Changing a minibinder against a Pithovirus endonuclease

The binder covered a surface made mostly of loops, bordered by a strand and parts of two helices, on an endonuclease from Pithovirus LCPAC404. Hydrophobic side chains, many of them isoleucines, lay there among basic ones. All structures and binding effects described here were inferred by computation, and none was observed experimentally.

Target sequence: MHLPIKEIAVRKEIESAFPNIFIFNEGIIISNGENIYYPDMRAHFKMCVFIIEIDEGQHKGYDMKKEKIRIMKIYEAVEKNIVLLRFNPDEYIEDEEIKNSNMTKRYEVLNNKIKEVIDKIKGGYVFSEWLTEYKLFFDDGSKLENDTSICCSGFSITAKRRCLMKVTKEGEFCYRHKSQSTS

Starting binder, 64 residues in three helices: MTREEKFSAFQEAVARALNGTAGLSDEKLRKKLEKVYKEFKKIAGDDKELLELMKAYIEIVLNN

Computed backbone of the complex, before any changes:
């Protein structure tokens, strides 16, 4: 089954909580009526454009330079400052632990944040930066509790990254990757 | 076109009309958006629910 099921569920929650405010999956028309960019959800106001993006897996593996360029081009097209809210429906790291709270709790936080942004706009708050970005349920920058751990020097072909098996000394290989040792 | 499709098209037309309007007074901006409403009123026809949605949407945009 394809992956957009979580995105669809989040869209339904937002439309239910904030009916008829957001445009869903419609392009931003730049010239001659052609759509070029497709934010997940957007609301256009007098002074800003509020964009909500559903970042499954925090979009880890995306080229973040290309993402920033995409947002900059949207900014150029709408000629208004952008308020961007990124929502991760998947696991994340907080306080050195993996968190994966249930969606009911996450929707409460999400809806409260959307309401907060809309209330600021209604109250005349000026978003002075070309881009104001909020991230919900993203890694906080802490390391998992084994941040002093020494990892295997091997490469995991399946994961396409350095092996995460614990070893006692830097340069050692775990039992799975002993054959990659060259000394 | 379905009602949903007509409303989405209206929202997009409002979004386009809002491009580059930072220097407009609220009165001029309202006049600009009322022109979009009049164009889409022809498309909405006798659909009173759609007409009320469109009016409510303009007020959301102008009051935020």
């Amino acid at each position: 089954m394809h992956l957009p099921i979580k995105e669809i569920a989040v869209r339904k929650e937002i439309e239910s909580a904030f009916p008829n405010i957001f445009i869903f999956n419609e392009g931003i028309i730049i010239s001659n009526g052609e759509n070029i960019y497709y934010p997940d959800m957007r609301a256009h106001f007098k002074m800003c454009v509020f964009i909500i993006e559903i970042d499954e897996g925090q979009h880890k593996g995306y080229d973040m330079k290309k993402e920033k360029i995409r947002i900059m081009k949207i900014y150029e097209a709408v000629e208004k400052n952008i308020v961007l809210l990124r929502f991760n429906p998947d696991e994340y790291i907080e306080d050195e632990e993996i968190k994966n709270s249930n969606m009911t709790k996450r929707y409460e936080v999400l809806n409260n944040k959307i309401k907060e942004v809309i209330d600021k706009i209604k109250g005349g708050y000026v978003f002075s930066e070309w881009l104001t970005e909020y991230k919900l349920f993203f890694d906080d920058g802490s390391k998992l509790e084994n941040d002093t751990s020494i990892c295997c020097s091997g490469f995991s072909i399946t994961a396409k990254r350095r092996c995460l098996m614990k070893v006692t000394k830097e340069g050692e290989f775990c039992y799975r990757h002993k054959s990659q040792s060259t000394s | 076109m379905t009602r949903e499709e007509k409303f989405s098209a209206f929202q997009e037309a409002v979004a386009r009309a809002l491009n580059g309007t930072a220097g407009l007074s609220d009165e001029k901006l309202r006049k600009k958006l009322e022109k979009v409403y009049k164009e889409f009123k022809k498309i909405a026809g006798d659909d009173k629910e759609l007409l009320e949605l469109m009016k409510a949407y303009i007020e959301i945009v102008l009051n935020n």

On the binder's first helix, Phe7 rested against target Asn20, Gln11 against Ile23, and Ala15 and Leu18 against His44. Binder Glu12 formed a salt bridge with target Arg42. From the second helix, Asp26 and Leu29 met target Lys46, which also hydrogen-bonded to the backbone of binder Leu62. The binder's terminal Asn64 lay against target Phe45 and Lys122.

The first mutant, Y57D, ranked far below the starting design. Binder Tyr57, on the third helix, had only grazed target Asn20, Ile21 and Ile23, yet with aspartate the binder could not be placed reliably. A charge beside the isoleucines may have been costly, or the ring may have supported the binder's own fold.

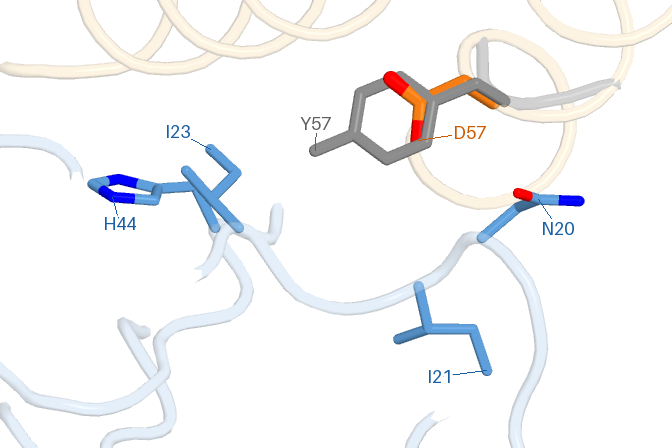
Y57D overlaid on the earlier pose near target Asn20, Ile21 and Ile23, with the old side chain gray, the new one orange and target residues blue. The close-ups each come from a single predicted structure, whose polar contacts are dashed; the text goes by what most predictions agree on, which may be fewer bonds.

E12P/L18V was predicted to destabilize the complex. It removed the binder glutamate that paired with target Arg42 and shortened the leucine against target His44, leaving the binding mode uncertain. Proline lacks the backbone hydrogen that a helix needs, which made it a plausible cause, but neither change was tested alone.

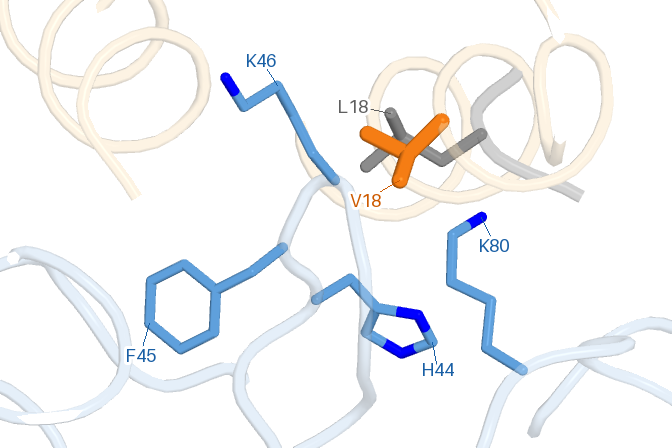
L18V overlaid on the earlier pose beside target His44, Phe45, Lys46 and Lys80.

A15N/N19Y/I60W also scored below the start. Binder Ala15 had sat against target His44, while Asn19 lightly touched the target around Val78 and Ile60 brushed Ile21 and Phe45. No dependable arrangement emerged. Every replacement was larger, so crowding was possible at any of these sites.

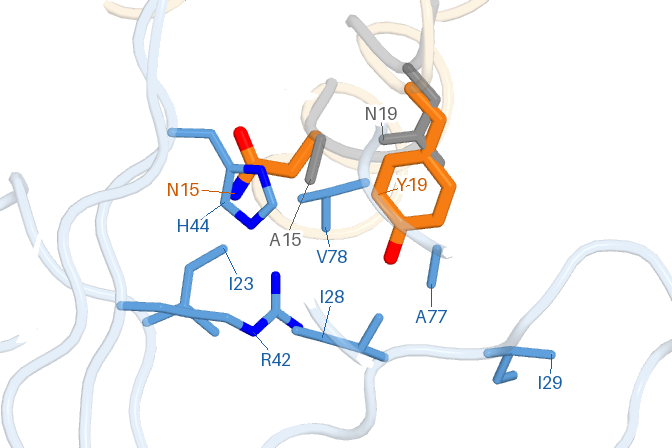
N19Y and A15N with target residues including Arg42, His44, Ala77 and Val78.

With F7D/G20P/L53A, the design was far less likely to bind, by the model. The binder lost the ring against target Asn20 and a leucine near the same residue, and its loop glycine beside target Val78 to Lys80 became rigid. Lost packing or a distorted loop could each explain why it found no settled position.

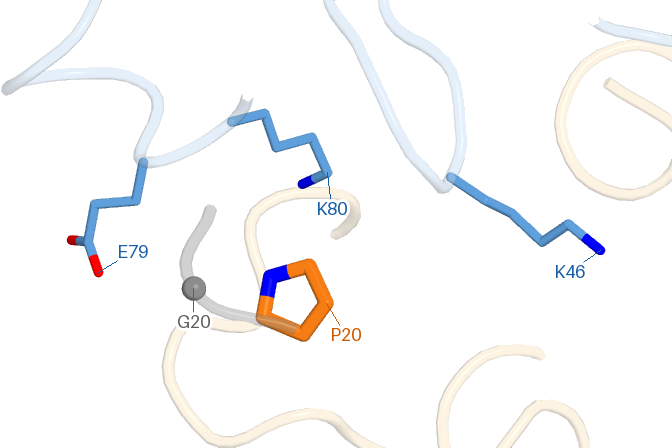
G20P overlaid on the earlier pose near target Lys46, Glu79 and Lys80.

S8R/L18I ranked higher than the start and became the running best. Binder Ser8 had made no lasting contact, whereas the longer arginine just reached target Phe24. Ile18 kept the leucine's contact with target His44 and its backbone hydrogen bond to Lys80. Elsewhere, binder Ala22 met target Met47, while Leu62 lost its bond to Lys46 and Asn64 left Phe45. The gain could not be assigned to either change alone.

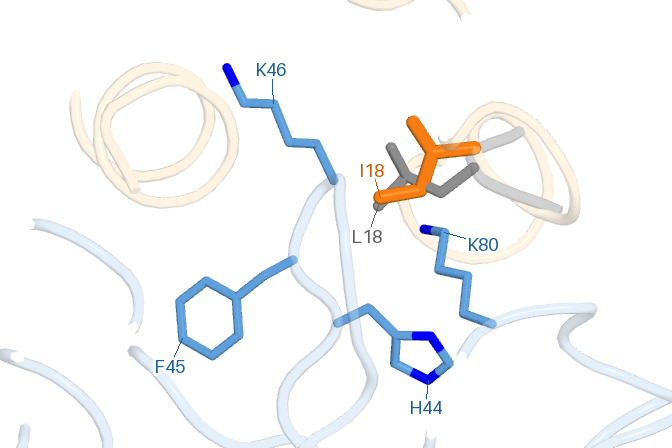
L18I with target His44, Phe45, Lys46 and Lys80.

R8S/E12I/N19P scored far below this new running best. It withdrew the arginine from target Phe24, removed the acidic partner of target Arg42, and put proline where binder Asn19 had leaned on target Val78. The model offered no trustworthy complex in which to weigh these effects.

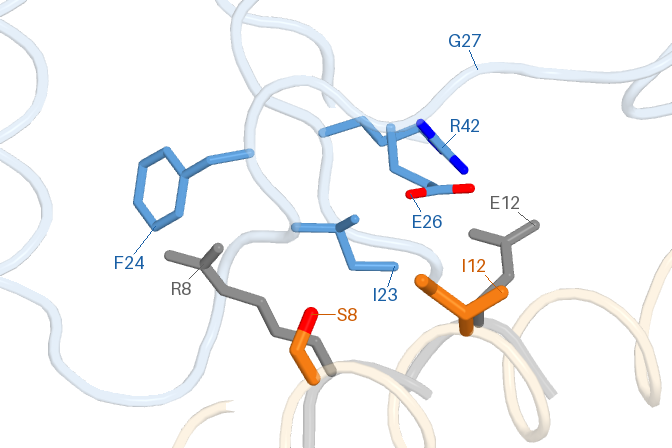
E12I and R8S near target Ile23, Phe24, Glu26 and Arg42.

The single change R16Y was predicted to destabilize the complex greatly and was set aside. Binder Arg16, on the first helix, had made only glancing contact with target Ile29. An aromatic ring might ordinarily suit such a neighbour, but this mutant had no clear placement, and the contacts did not explain why.

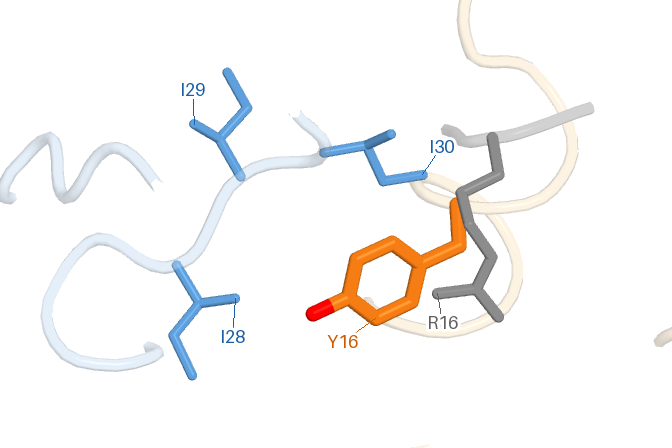
R16Y beside target Ile28, Ile29 and Ile30.

I60F ranked far lower than the running best. Binder Ile60, on the third helix, had skimmed target Asn20, Ile21 and Phe45. Phenylalanine kept the site hydrophobic, yet the binding mode became uncertain, suggesting that its size or shape fitted poorly.

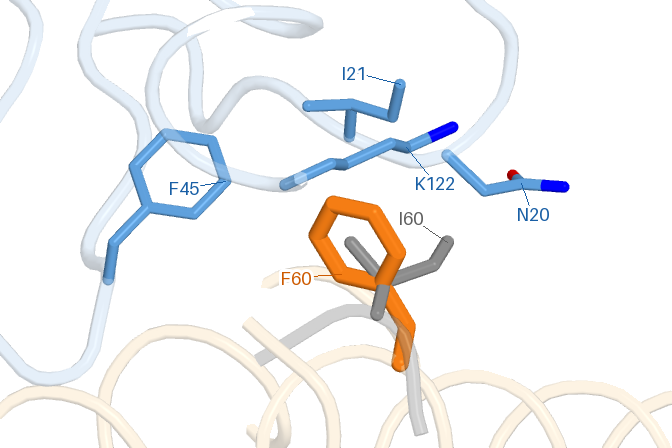
I60F with target Asn20, Ile21, Phe45 and Lys122.

I60E, at the same position, likewise scored far below the running best. It brought a charge near hydrophobic target Ile21 and Phe45, and again gave no reliable complex. Together, the two mutants suggested a need for a compact aliphatic side chain, whether for the interface or for the binder's own core.

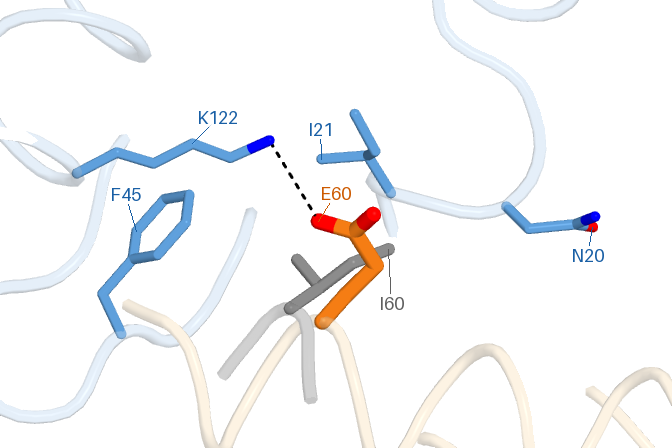
I60E with target Asn20, Ile21, Phe45 and Lys122.

E12N/A22T/L53N was predicted to stabilize the complex, and all three changes were carried forward. In place of the salt bridge, binder Asn12 hydrogen-bonded to target Glu26 and Arg42 and lay against Ile23. An amide can both donate and accept hydrogen bonds, which may suit a site between opposite charges. Binder Thr22 kept the contact with target Met47 and added Lys80, while Asn53, like the leucine, only brushed Asn20. No mutant separated their contributions.

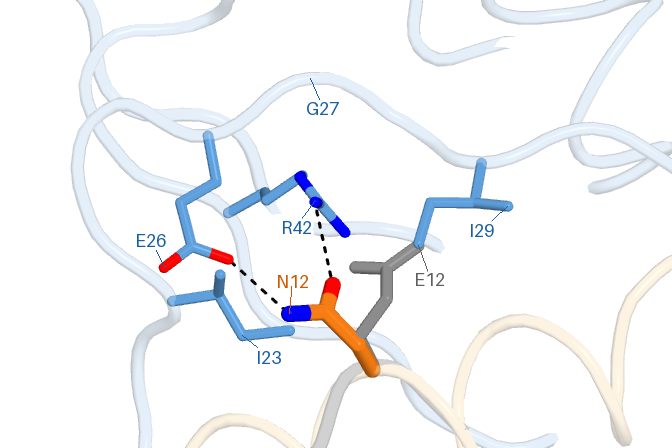
E12N among target Ile23, Glu26, Gly27, Ile29 and Arg42.

R16Y, tried again on this background, ranked far higher and became the running best. Where binder Arg16 had grazed target Ile30 and Ser31, tyrosine settled against Ile29, Ile30 and Ser31, offering a broad ring to a largely hydrophobic loop. Binder Asn12 and Asn19 also gained hydrogen bonds to the backbones of target Gly27 and Ala77, respectively. The same change had thus given opposite outcomes. Asn12, one helical turn away, may have made the difference, although binder positions 22 and 53 had changed too.

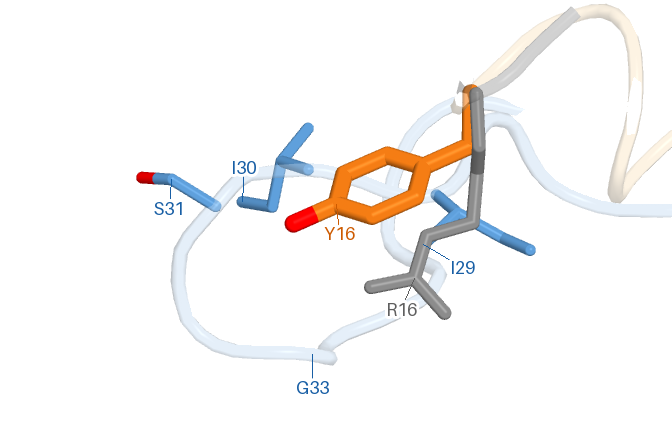
R16Y beside target Ile29, Ile30, Ser31 and Gly33.

Y57R/I60P made binding far less likely, by the model. Both binder residues had been in light contact with the target around Asn20 and Ile21, and the mutant could not be positioned with confidence. Proline may have broken the third helix, and arginine may have replaced the ring poorly.

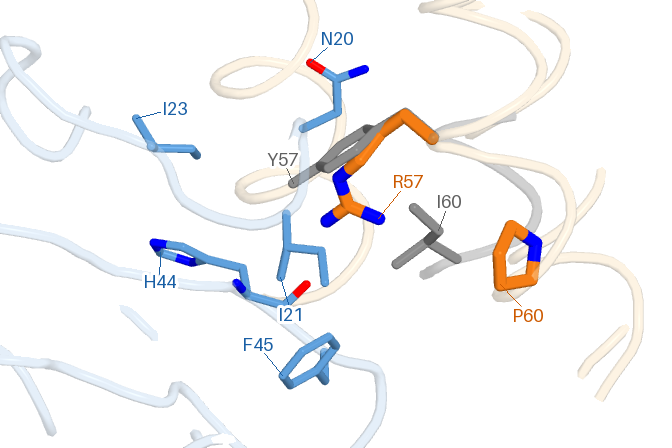
Y57R and I60P overlaid on the earlier pose near target Asn20, Ile21, Ile23 and Phe45.

T21Q scored below the running best. Binder Thr21, in the loop after the first helix, had just touched target Lys80, while glutamine found no steady partner. The backbones of binder Leu24 and Val61 gained bonds to target Lys46, and Tyr57 met Ile21. However, binder Asn19 lost its bond to target Ala77, and Leu62 and Asn64 lost the contacts with Lys46 and Phe45 that they had by then regained. The new contacts apparently did not repay those losses.

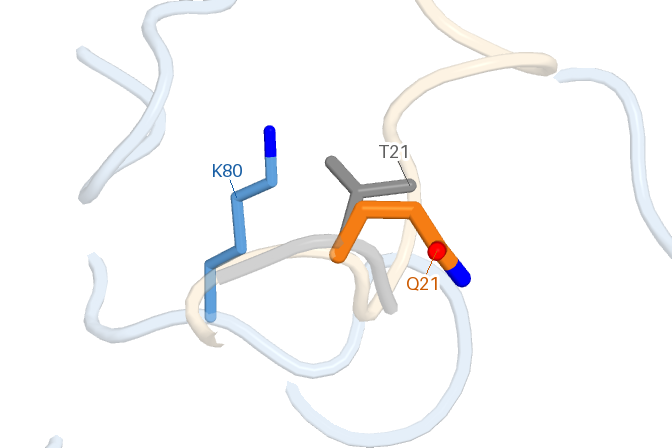
T21Q beside target Lys80.

For Y16N/D26N, the prediction was a large destabilization of the complex. Binder Asn16 did not hold the target loop that tyrosine had covered, and Asn26 made a hydrogen bond to target Lys46 in place of a salt bridge. Binder Asn12 also lost target Gly27 and Ile29, and Leu62 lost its bond to Lys46. Either the missing ring or the missing charge could have dominated.

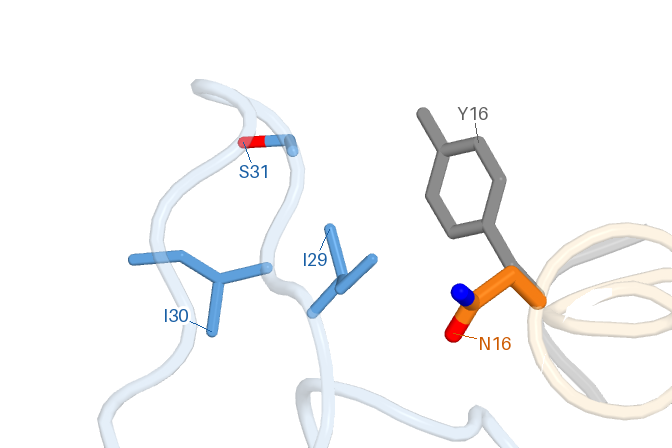
Y16N with target Ile29, Ile30 and Ser31.

N19E/Y57F ranked far lower than the running best. Binder Asn19 had rested on target Val78 and bonded to the backbone of Ala77, and a charged glutamate cannot donate a hydrogen bond as an amide does. That might explain the lack of a convincing complex, but the hydroxyl removed from binder Tyr57 could also have mattered.

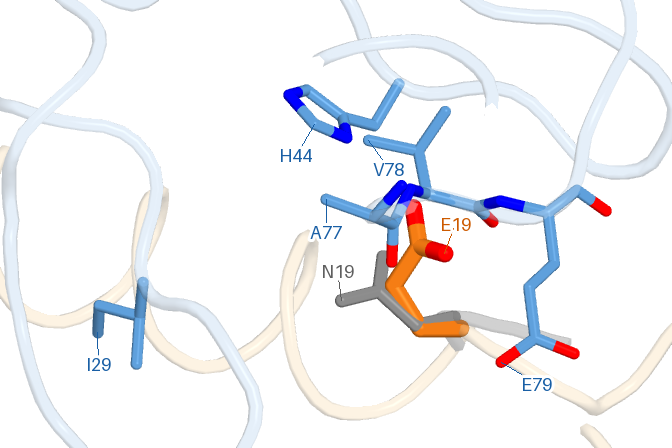
N19E overlaid on the earlier pose near target Ala77, Val78 and Glu79.

R8M was far less likely to bind, according to the model. Binder Arg8 by now lay against target Phe24 and Glu26, whereas methionine lay against Ile23 and Phe24. Binder Gln11 lost a hydrogen bond to the backbone of target Asn20, although Asn64 gained contact with Ile121. Since methionine is also long and flexible, the result suggested that a positive charge near target Glu26 was useful.

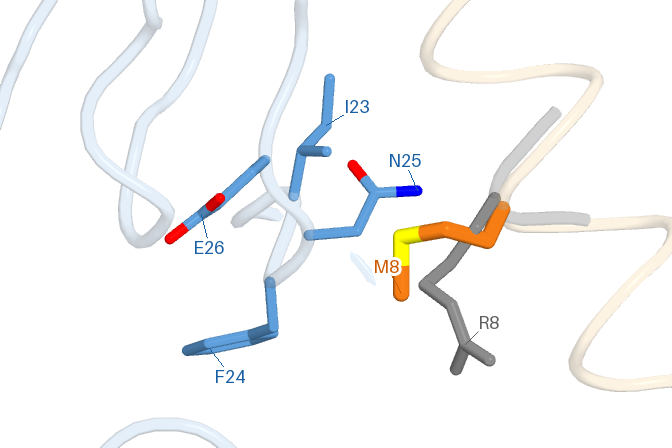
R8M with target Ile23, Phe24, Asn25 and Glu26.

T22V/L62Y scored about level with the running best and was not kept. Binder Val22, similar in shape to threonine, still met target Met47 and Lys80. Tyr62 preserved the bond to target Lys46, which used the binder's backbone and so plausibly tolerated another side chain. Binder Asn12 added contact with target Glu26, without evident benefit.

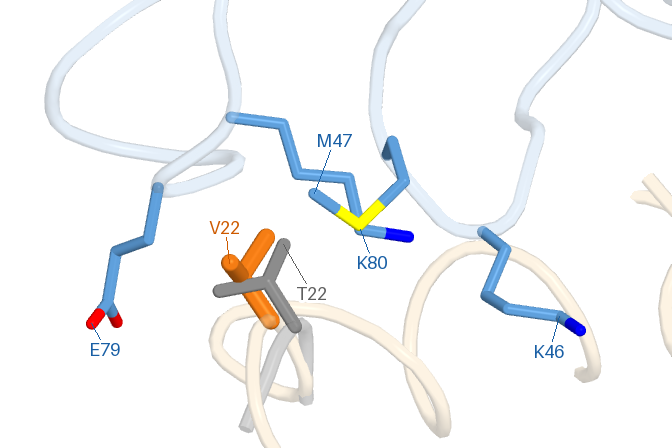
T22V with target Lys46, Met47, Glu79 and Lys80.

A15H/V61W was predicted to destabilize the complex severely. Binder Ala15 had fitted against target His44, and Val61 had lightly touched His44 and Lys46. Bulky rings at both positions may have overfilled this space, as the model found no secure placement.

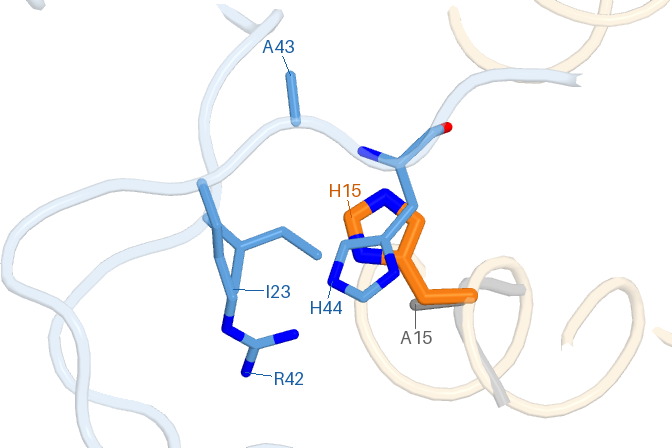
A15H overlaid on the earlier pose near target Ile23, Arg42, Ala43 and His44.

The best design overall carried S8R/E12N/R16Y/L18I/A22T/L53N. It ranked far above the start, and its interface was predicted with confidence.

Final sequence: MTREEKFRAFQNAVAYAINGTTGLSDEKLRKKLEKVYKEFKKIAGDDKELLENMKAYIEIVLNN

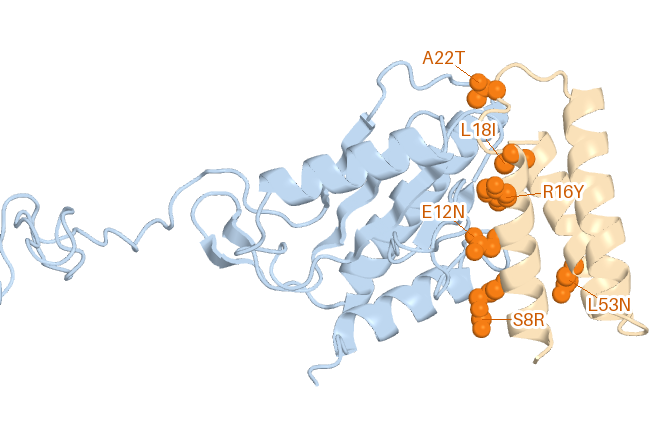
The whole final complex, with the target pale blue, the binder pale orange and side chains that differ from the start as orange spheres.

The predictions favored a binder whose first helix carried most of the interface. They favored arginine at position 8 beside target Phe24 and Glu26, asparagine at 12 bonding to target Gly27 and Arg42, and tyrosine at 16 across target Ile29 to Ser31. That tyrosine helped only once E12N/A22T/L53N was present. The best design also kept Phe7 and Gln11 at target Asn20, and a small Ala15 and aliphatic Ile18 against target His44.

Beyond that helix, the favored binder held the target's backbone at Ala77 and Val78 through Asn19 and Gly20, set threonine or valine at 22 against target Met47 and Lys80, and paired an acidic Asp26 with target Lys46. These preferences were less certain, because the positions were changed only in combination. The predictions argued against methionine at binder position 8, glutamine at 21, aspartate at 57, and phenylalanine or glutamate at 60, even though the last three positions had little contact with the target. More tentatively, they disfavored proline in the contacting helices and loop, and bulky side chains around target His44.